# Mutational analysis of a minibinder against 6-carboxy-5,6,7,8-tetrahydropterin synthase

The target was bacterial 6-carboxy-5,6,7,8-tetrahydropterin synthase.

Target sequence: MNEYKSTKLFDGYSVAFRQWRAKHSHCQFMHGYAMKFKVTFIGQLDQLNWVCDFGSFKRNGIKEHMSYMFDHTTVVAADDPKLSHFKKLEKESLIQLRVIDDVGCEKFAEYVCNYINNIVQKETNNRVRVLKVESFEGGTKNSAIYQPITHPKLSYSKDNSDNKKITV

Starting binder, the first reference: MRVEDLTDAQRAAARAVVRARAFRSDAKPGVLEDYEVNYLRRKGVGSGEPDDRDEINRLYRGVRDEENAKDPRFRRRQ

Here is the predicted structure of the unmutated complex.
Amino acid sequence: MNEYKSTKLFDGYSVAFRQWRAKHSHCQFMHGYAMKFKVTFIGQLDQLNWVCDFGSFKRNGIKEHMSYMFDHTTVVAADDPKLSHFKKLEKESLIQLRVIDDVGCEKFAEYVCNYINNIVQKETNNRVRVLKVESFEGGTKNSAIYQPITHPKLSYSKDNSDNKKITV
Amino acid sequence: MRVEDLTDAQRAAARAVVRARAFRSDAKPGVLEDYEVNYLRRKGVGSGEPDDRDEINRLYRGVRDEENAKDPRFRRRQ
Repeated sequence: MNEYKSTKLFDGYSVAFRQWRAKHSHCQFMHGYAMKFKVTFIGQLDQLNWVCDFGSFKRNGIKEHMSYMFDHTTVVAADDPKLSHFKKLEKESLIQLRVIDDVGCEKFAEYVCNYINNIVQKETNNRVRVLKVESFEGGTKNSAIYQPITHPKLSYSKDNSDNKKITV
Repeated sequence: MRVEDLTDAQRAAARAVVRARAFRSDAKPGVLEDYEVNYLRRKGVGSGEPDDRDEINRLYRGVRDEENAKDPRFRRRQ
């Protein structure tokens, strides 16, 4: 069976974050970043010769979630020692705070991969998964890639089709 | 406001909060933080009155429970 890949670029995000442990680097300071995420999907084609129906991302909540997390937000690690200060800024309406366990270009790629994969695998009955996510934090010059080493086996059957019954 | 009265956009907003909590190990389940309440209020969830926090939190829990019934994969710190 052939495996096919397709990509979707999520872009236009403005995100502020810092890596508080990086005491030797300018990355310890809160910075604004122009974030993009290139998501690579892999699997078998459906009856329309598609790997993934990108038109579904509004209905299934992917588009809203990406905007919730990364569109004009300040993302702070849950263990950042200054988290209480950022909560004060949110209370004063100076930032749109978001809190997750880990921050950084690599961890954002992992975050997006796991989030989107959970939705896409369910909706396609495991016909399609996310192969990798590439995150960009300053245009296209630098990126981080998250690609899981262990992949769930891809499976396909008539009972697992995205469209429950395919009639030609 | 009741959970069944939420618009598709309001449900999508609450769903985004439900799913984001799967990636956070220290959040108190079922109790929204200020930034989550503020987001949902801006999206029109709740009455819009200054004291609508408890209403917003109840509406969030309703959407959370609906989402977990459909897809338990995000159920962690909600």

All structures and changes in binding described here are computational predictions rather than experimental observations.

## N38W

N38, in the binder's second helix, hydrogen-bonded to target E90. Per the model, N38W probably lowered affinity sharply, and the reference was kept. The tryptophan lay against target E90 and K91 without that bond, and binder R15 lost its bond to the backbone of target R59. A bulky ring appeared to be a poor substitute for a small amide beside these charged residues.

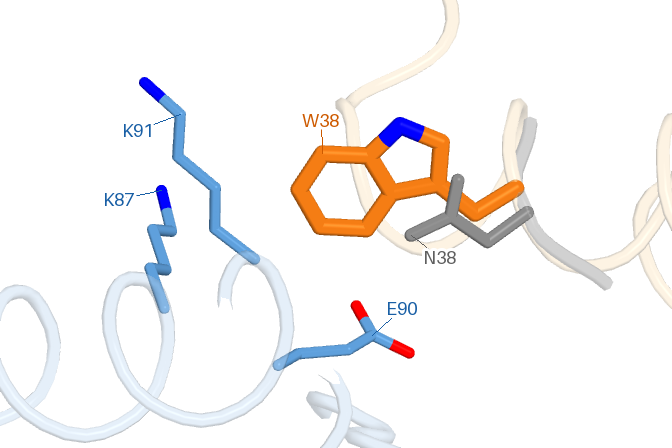
N38W near target K87, E90 and K91, with the old side chain in gray, the new one in orange and target residues in blue. Dashes in these pictures mark polar contacts in a single prediction; some don't hold up in repeat predictions, and the text doesn't count them.

## E33Q and E36Q

Binder loop residue E33 formed a salt bridge with target K87, while E36 in the second helix only grazed target Y68. The E33Q/E36Q mutant was predicted to be far less able to bind and was set aside. It could not be placed reliably on the target. Neutralizing the partner of K87 may have contributed, but neither mutation was tested alone.

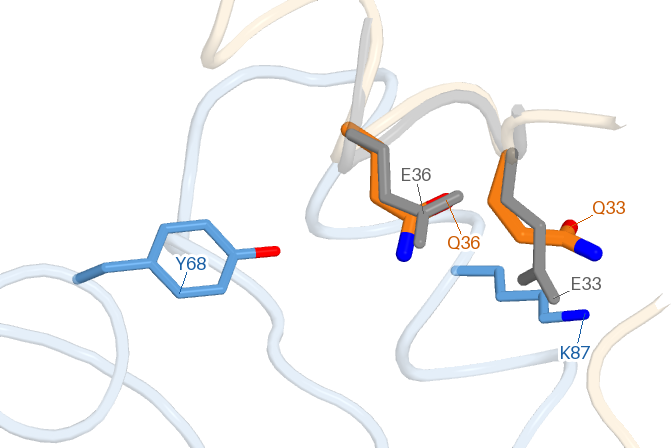
E33Q and E36Q laid onto the reference pose, with target Y68 and K87.

## Y35M and E36S

In the binder's second helix, Y35 rested on target E90, L97, R98 and V99, and E36 brushed target Y68. With Y35M and E36S, the complex was expected to be much less stable, so the reference stood. The binding geometry became uncertain. Loss of the broad aromatic contact was a plausible cause, although it could not be separated from the change at position 36.

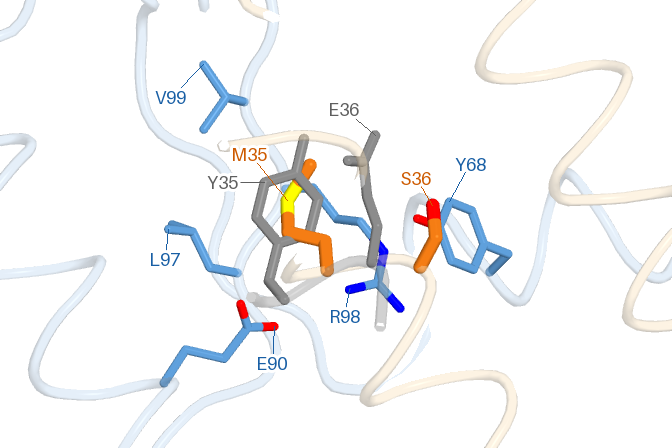
Y35M and E36S with target Y68, E90, L97, R98 and V99.

## A20Y

A20, in the binder's first helix, sat against target Y68. Introducing A20Y greatly lowered predicted binding, and the alanine was retained. The tyrosine reached target Y68, M69 and V99 and hydrogen-bonded to the V99 backbone. However, binder F23 lost its backbone bond to target D101, and binder Y35 its contact with target R98. The large ring probably made room for itself at its neighbors' expense.

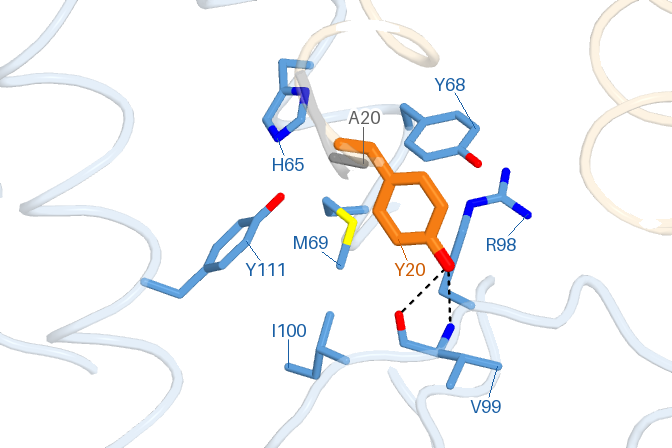
A20Y among target H65, Y68, M69, R98, V99, I100 and Y111.

## V17R, Y35V, N38Y and K43T

Binder V17, in the first helix, touched target Y68. In the second helix, Y35 covered target E90 and L97 to V99, N38 bonded to target E90, and K43 paired with target E64. Per the model, V17R, Y35V, N38Y and K43T together probably caused a large loss of affinity, and none was kept. No dependable pose emerged, so the loss could not be traced to a particular contact.

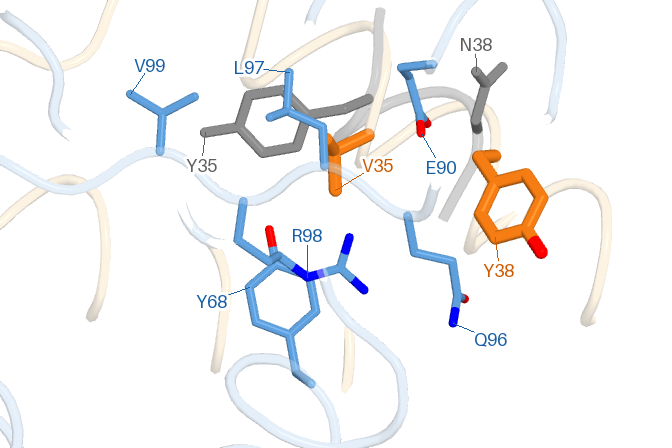
Y35V and N38Y laid onto the reference pose, with target Y68, E90 and Q96 to V99.

## S25N

Binder loop residue S25 hydrogen-bonded to target D101 through both backbone and side chain. The S25N mutant was predicted to bind about as well as the reference, which remained in place. Asparagine preserved these bonds and added packing against D101, while binder F23 lost its backbone bond to that residue. Either small polar side chain seemed to suit the aspartate.

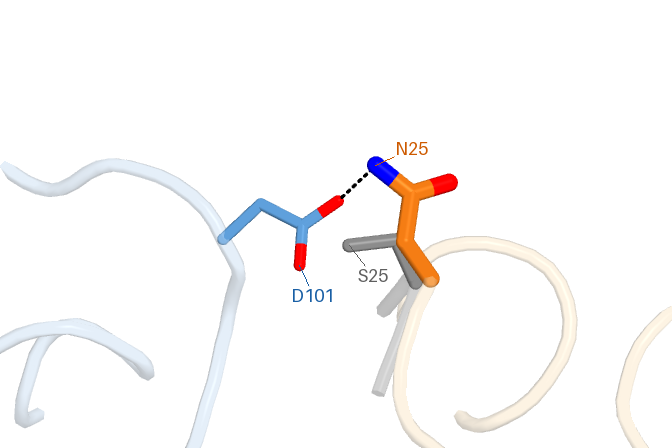
S25N beside target D101.

## R15L, F23A, D26L and R73Q

In the binder's first helix, R15 bonded to the backbone of target R59, and F23 lay on target Y111, N114 and Y115 with a backbone bond to target D101. Binder loop residue D26 sat near the like-charged D101, and R73 in the third helix engaged target N118 and K122. With R15L, F23A, D26L and R73Q, the modelled complex was about as stable as before, and the reference was unchanged.

The binder shifted: L15 skimmed target N60, A23 retained only target Y111, L26 met target D159, and Q73 had no lasting partner. Relief of charge repulsion and new packing of binder A16 on target E64 and H65 may have offset the losses.

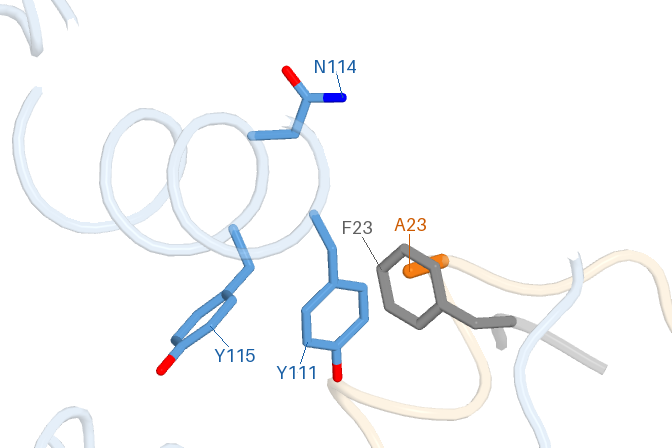
F23A with target Y111, N114 and Y115.

## F23V, N38L, Y39R and K43M

Binder F23 occupied the target patch around Y111 and Y115. In the binder's second helix, N38 bonded to target E90, Y39 and K43 both engaged target E64, and Y39 also leaned on target Y68. Introducing F23V, N38L, Y39R and K43M was computed to lower binding severely, and the mutant was dropped. Its position on the target was unresolved. Replacing the partners of both glutamates at once was possibly costly, but no single mutation could be blamed.

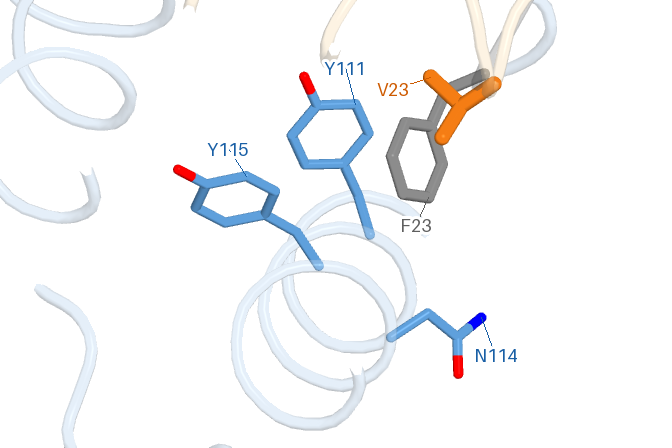
F23V laid onto the reference pose, with target Y111, N114 and Y115.

## A13Q

A13, in the binder's first helix, made marginal contact with target E64. Per the model, A13Q probably did not alter affinity, and it was not adopted. Glutamine packed against E64, while binder R15 lost its bond to target R59. The position appeared peripheral enough to accept a longer side chain without profiting from it.

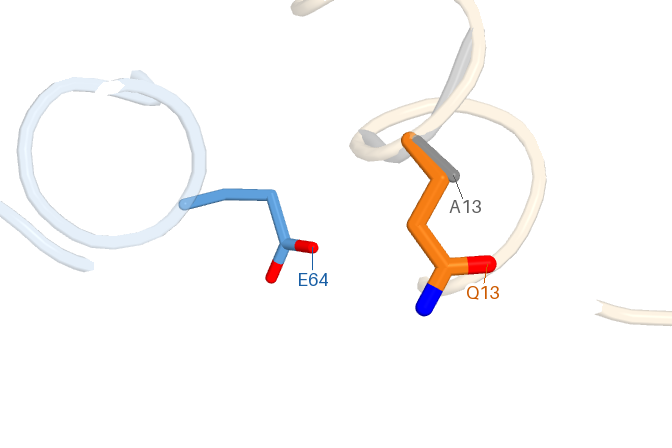
A13Q beside target E64.

## E36H

Binder E36, in the second helix, scarcely reached target Y68. The E36H mutant was predicted to be less able to bind, so the glutamate stayed. Histidine touched Y68 just as lightly. Elsewhere, binder R42 gained a salt bridge to target E90, and binder F23 lost its backbone bond to target D101. The contacts at position 36 did not explain the decline.

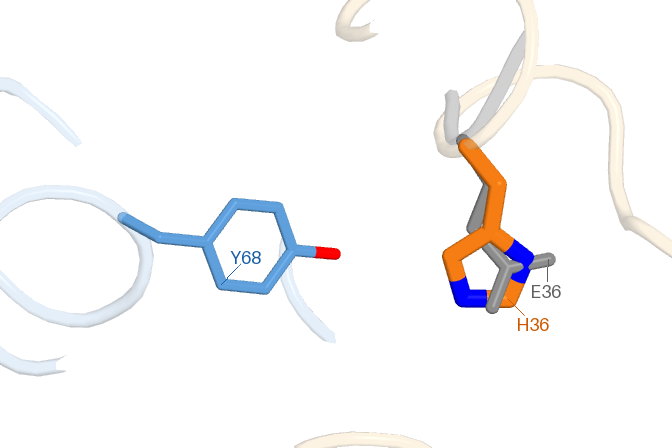
E36H beside target Y68.

## R19V

R19, in the binder's first helix, hydrogen-bonded to the target's N60 backbone and Y115, and packed against target Y115 and I119. With R19V, the complex was expected to remain about as stable, and the reference was kept. Valine touched target H65 and Y115, while binder F74 withdrew from target Y115 and I119. The arginine's hydrogen bonds therefore seemed dispensable.

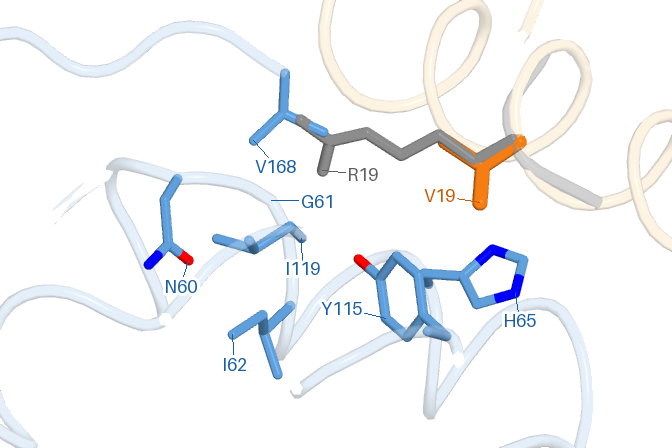
R19V with target N60, G61, I62, H65, Y115, I119 and V168.

## F23E

F23, at the end of the binder's first helix, covered target Y111, N114 and Y115 and made a backbone bond to target D101. Introducing F23E lowered predicted binding steeply, and it was discarded. Glutamate retained only Y111, and binder R15 and F74 also lost contacts. A carboxylate is costly to desolvate, which probably made it ill suited to this largely aromatic surface.

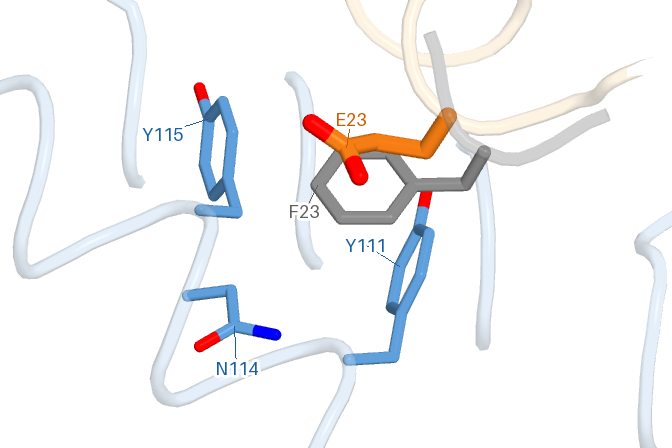
F23E against target Y111, N114 and Y115.

## R19H and K28R

Binder R19 contacted target N60, Y115 and I119, whereas binder loop residue K28 had no persistent partner. Per the model, R19H with K28R probably boosted affinity, and this mutant became the reference.

Histidine lay against Y115, and R28 remained free. Binder A16 gained packing on target E64 and H65, while binder R15 lost its bond to target R59. A compact ring may have let the first helix settle closer, although the effects of the two mutations were not separated.

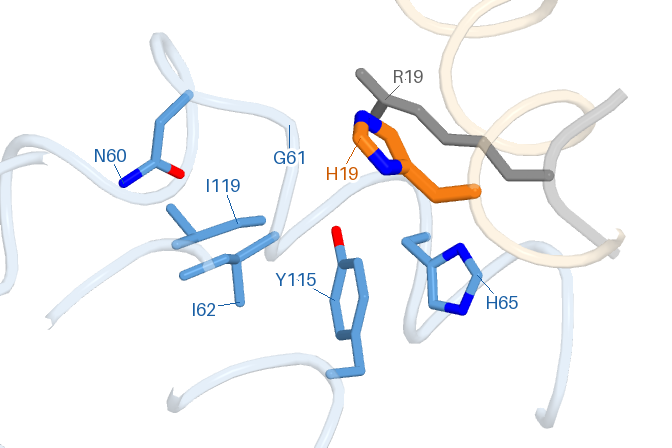
R19H with target N60, G61, I62, H65, Y115 and I119.

## F23M

In the new reference, binder F23 still rested on target Y111, N114 and Y115 and bonded to the backbone of target D101. The F23M mutant was predicted to be better able to bind and was carried forward as the reference.

Methionine held the same patch without the backbone bond. Binder R15 regained target R59 and, with binder H19, reached target G61. Contacts from binder A16 to target H65 and from binder K43 to target E64 lapsed. A flexible, nonpolar side chain may have fitted the tyrosines while allowing the helix to adjust.

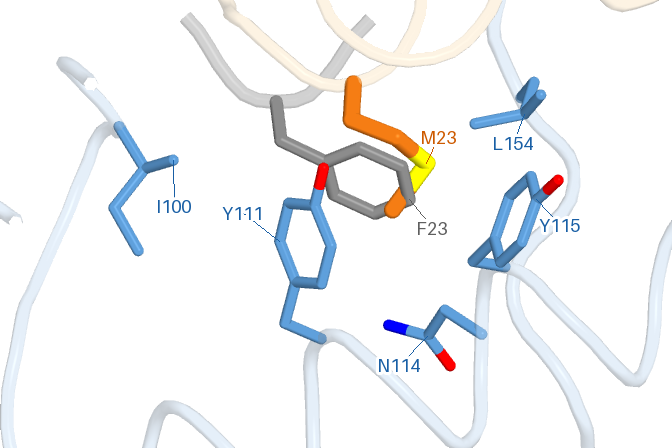
F23M among target I100, Y111, N114, Y115 and L154.

## A12S, R64Q, R73E and F74Y

Binder A12, in the first helix, now only brushed target E64. In the binder's third helix, R64 had no regular partner, R73 engaged target N118, K122 and L154, and F74 touched target I119. With A12S, R64Q, R73E and F74Y, the computed stability of the complex was essentially unchanged, and the reference stood.

In a shifted pose, S12 still brushed E64, Q64 bonded to the backbone of target Y156, E73 paired with target K153, and Y74 disengaged. Binder D71 also gained a salt bridge to target K122. The helix apparently exchanged one set of contacts for another of similar value.

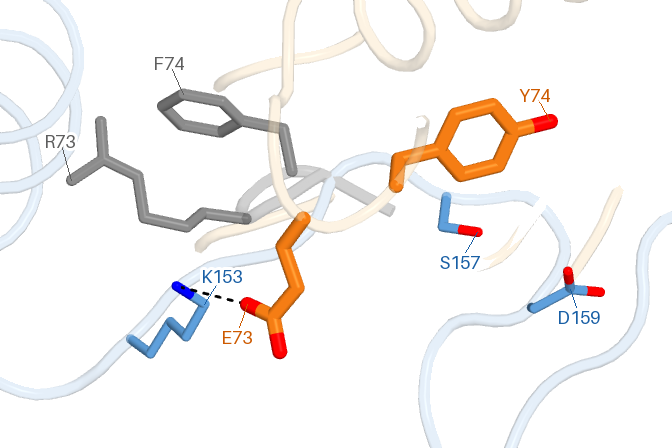
R73E and F74Y with target K153, S157 and D159, the old binder laid onto the new pose.

## M23F and R73A

Binder M23 lay on target Y111, N114 and Y115, and binder R73 on target N118, K122 and L154. Introducing M23F and R73A left predicted binding about the same, and neither was adopted. Phenylalanine recovered the backbone bond to target D101, binder K43 paired again with target E64, and A73 made no stable contact. Methionine's advantage thus seemed to depend on context, and R73 appeared inessential.

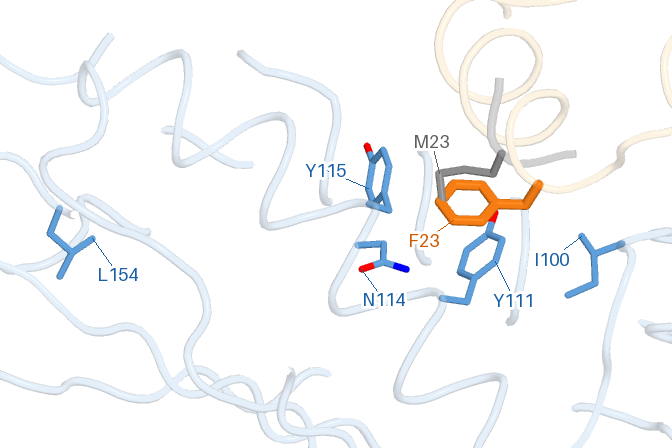
M23F among target I100, Y111, N114, Y115 and L154.

## A20V

Binder A20 still sat against target Y68. Per the model, A20V probably reduced affinity greatly, and the reference was retained. Valine touched target H65, Y68 and M69, but the binder moved, and its R15 and H19 lost target G61, with H19 also leaving H65. As with tyrosine, added bulk here seemed to disturb the seating of the first helix.

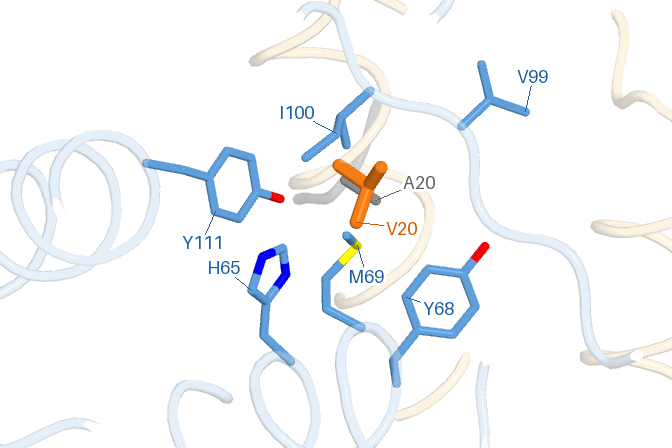
A20V among target H65, Y68, M69, V99, I100 and Y111.

## R15K, R42Q, N68E and P72R

Binder R15 engaged target R59 and G61. R42, in the binder's second helix, bonded to target Q96 but lay near the positive target R98, while N68 and P72 in its third helix had no consistent contacts. The mutant carrying R15K, R42Q, N68E and P72R was predicted to bind better and became the reference.

The pose shifted, leaving K15 in faint contact with target R59 and N60, and Q42 with Q96. E68 packed against target Y156, and R72 stayed free. Binder A16 regained target H65, binder K43 regained target E64, and binder R24 reached target I100, although binder H19 lost target G61, H65 and its hydrogen bond to Y115. Reduced repulsion near R98 and the new Y156 contact may have helped, but no mutation was isolated.

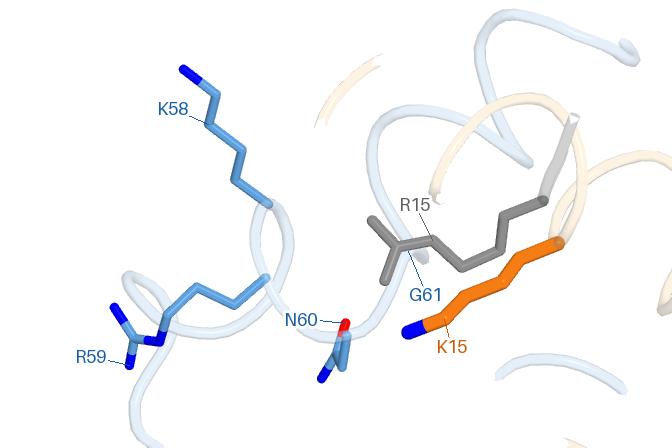
R15K with target K58, R59, N60 and G61.

## The design combining R15K, R19H, F23M, K28R, R42Q, N68E and P72R

This was the best design overall. It was predicted to bind far better than the starting binder, and its interface was modelled with confidence.

Final sequence: MRVEDLTDAQRAAAKAVVHARAMRSDARPGVLEDYEVNYLRQKGVGSGEPDDRDEINRLYRGVRDEEEAKDRRFRRRQ

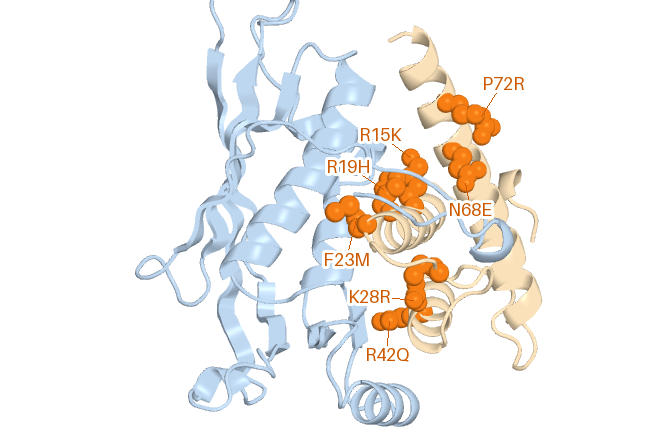
The final complex, with the target in pale blue, the binder in pale orange and side chains that differ from the start as orange spheres.

The predictions favored a closely seated first helix, with binder A16, V17 and A20 against target Y68. Position 20 needed to stay small, since both larger residues gained local contacts yet lowered predicted affinity. Binder position 23 suited a nonpolar side chain against target Y111 and Y115, with methionine preferred in the direct comparison and glutamate strongly disfavored. Position 19 accepted several side chains beside Y115, with histidine present in the best design.

The binder's loop and second helix supplied a small hydrogen-bonding residue at 25 for target D101, E33 for target K87, Y35 for the target strand from L97 to V99, N38 for target E90, and Y39 and K43 for target E64. Every mutant altering binder position 33, 35, 36, 38, 39 or 43 was predicted to bind worse, although only 36 and 38 were changed alone. The third helix, which finally lay against target K122 and Y156, tolerated more variation. Overall, the predictions favored conserving the polar and aromatic contacts of the loop and second helix, while avoiding bulk at binder positions 20 and 38 and negative charge at 23.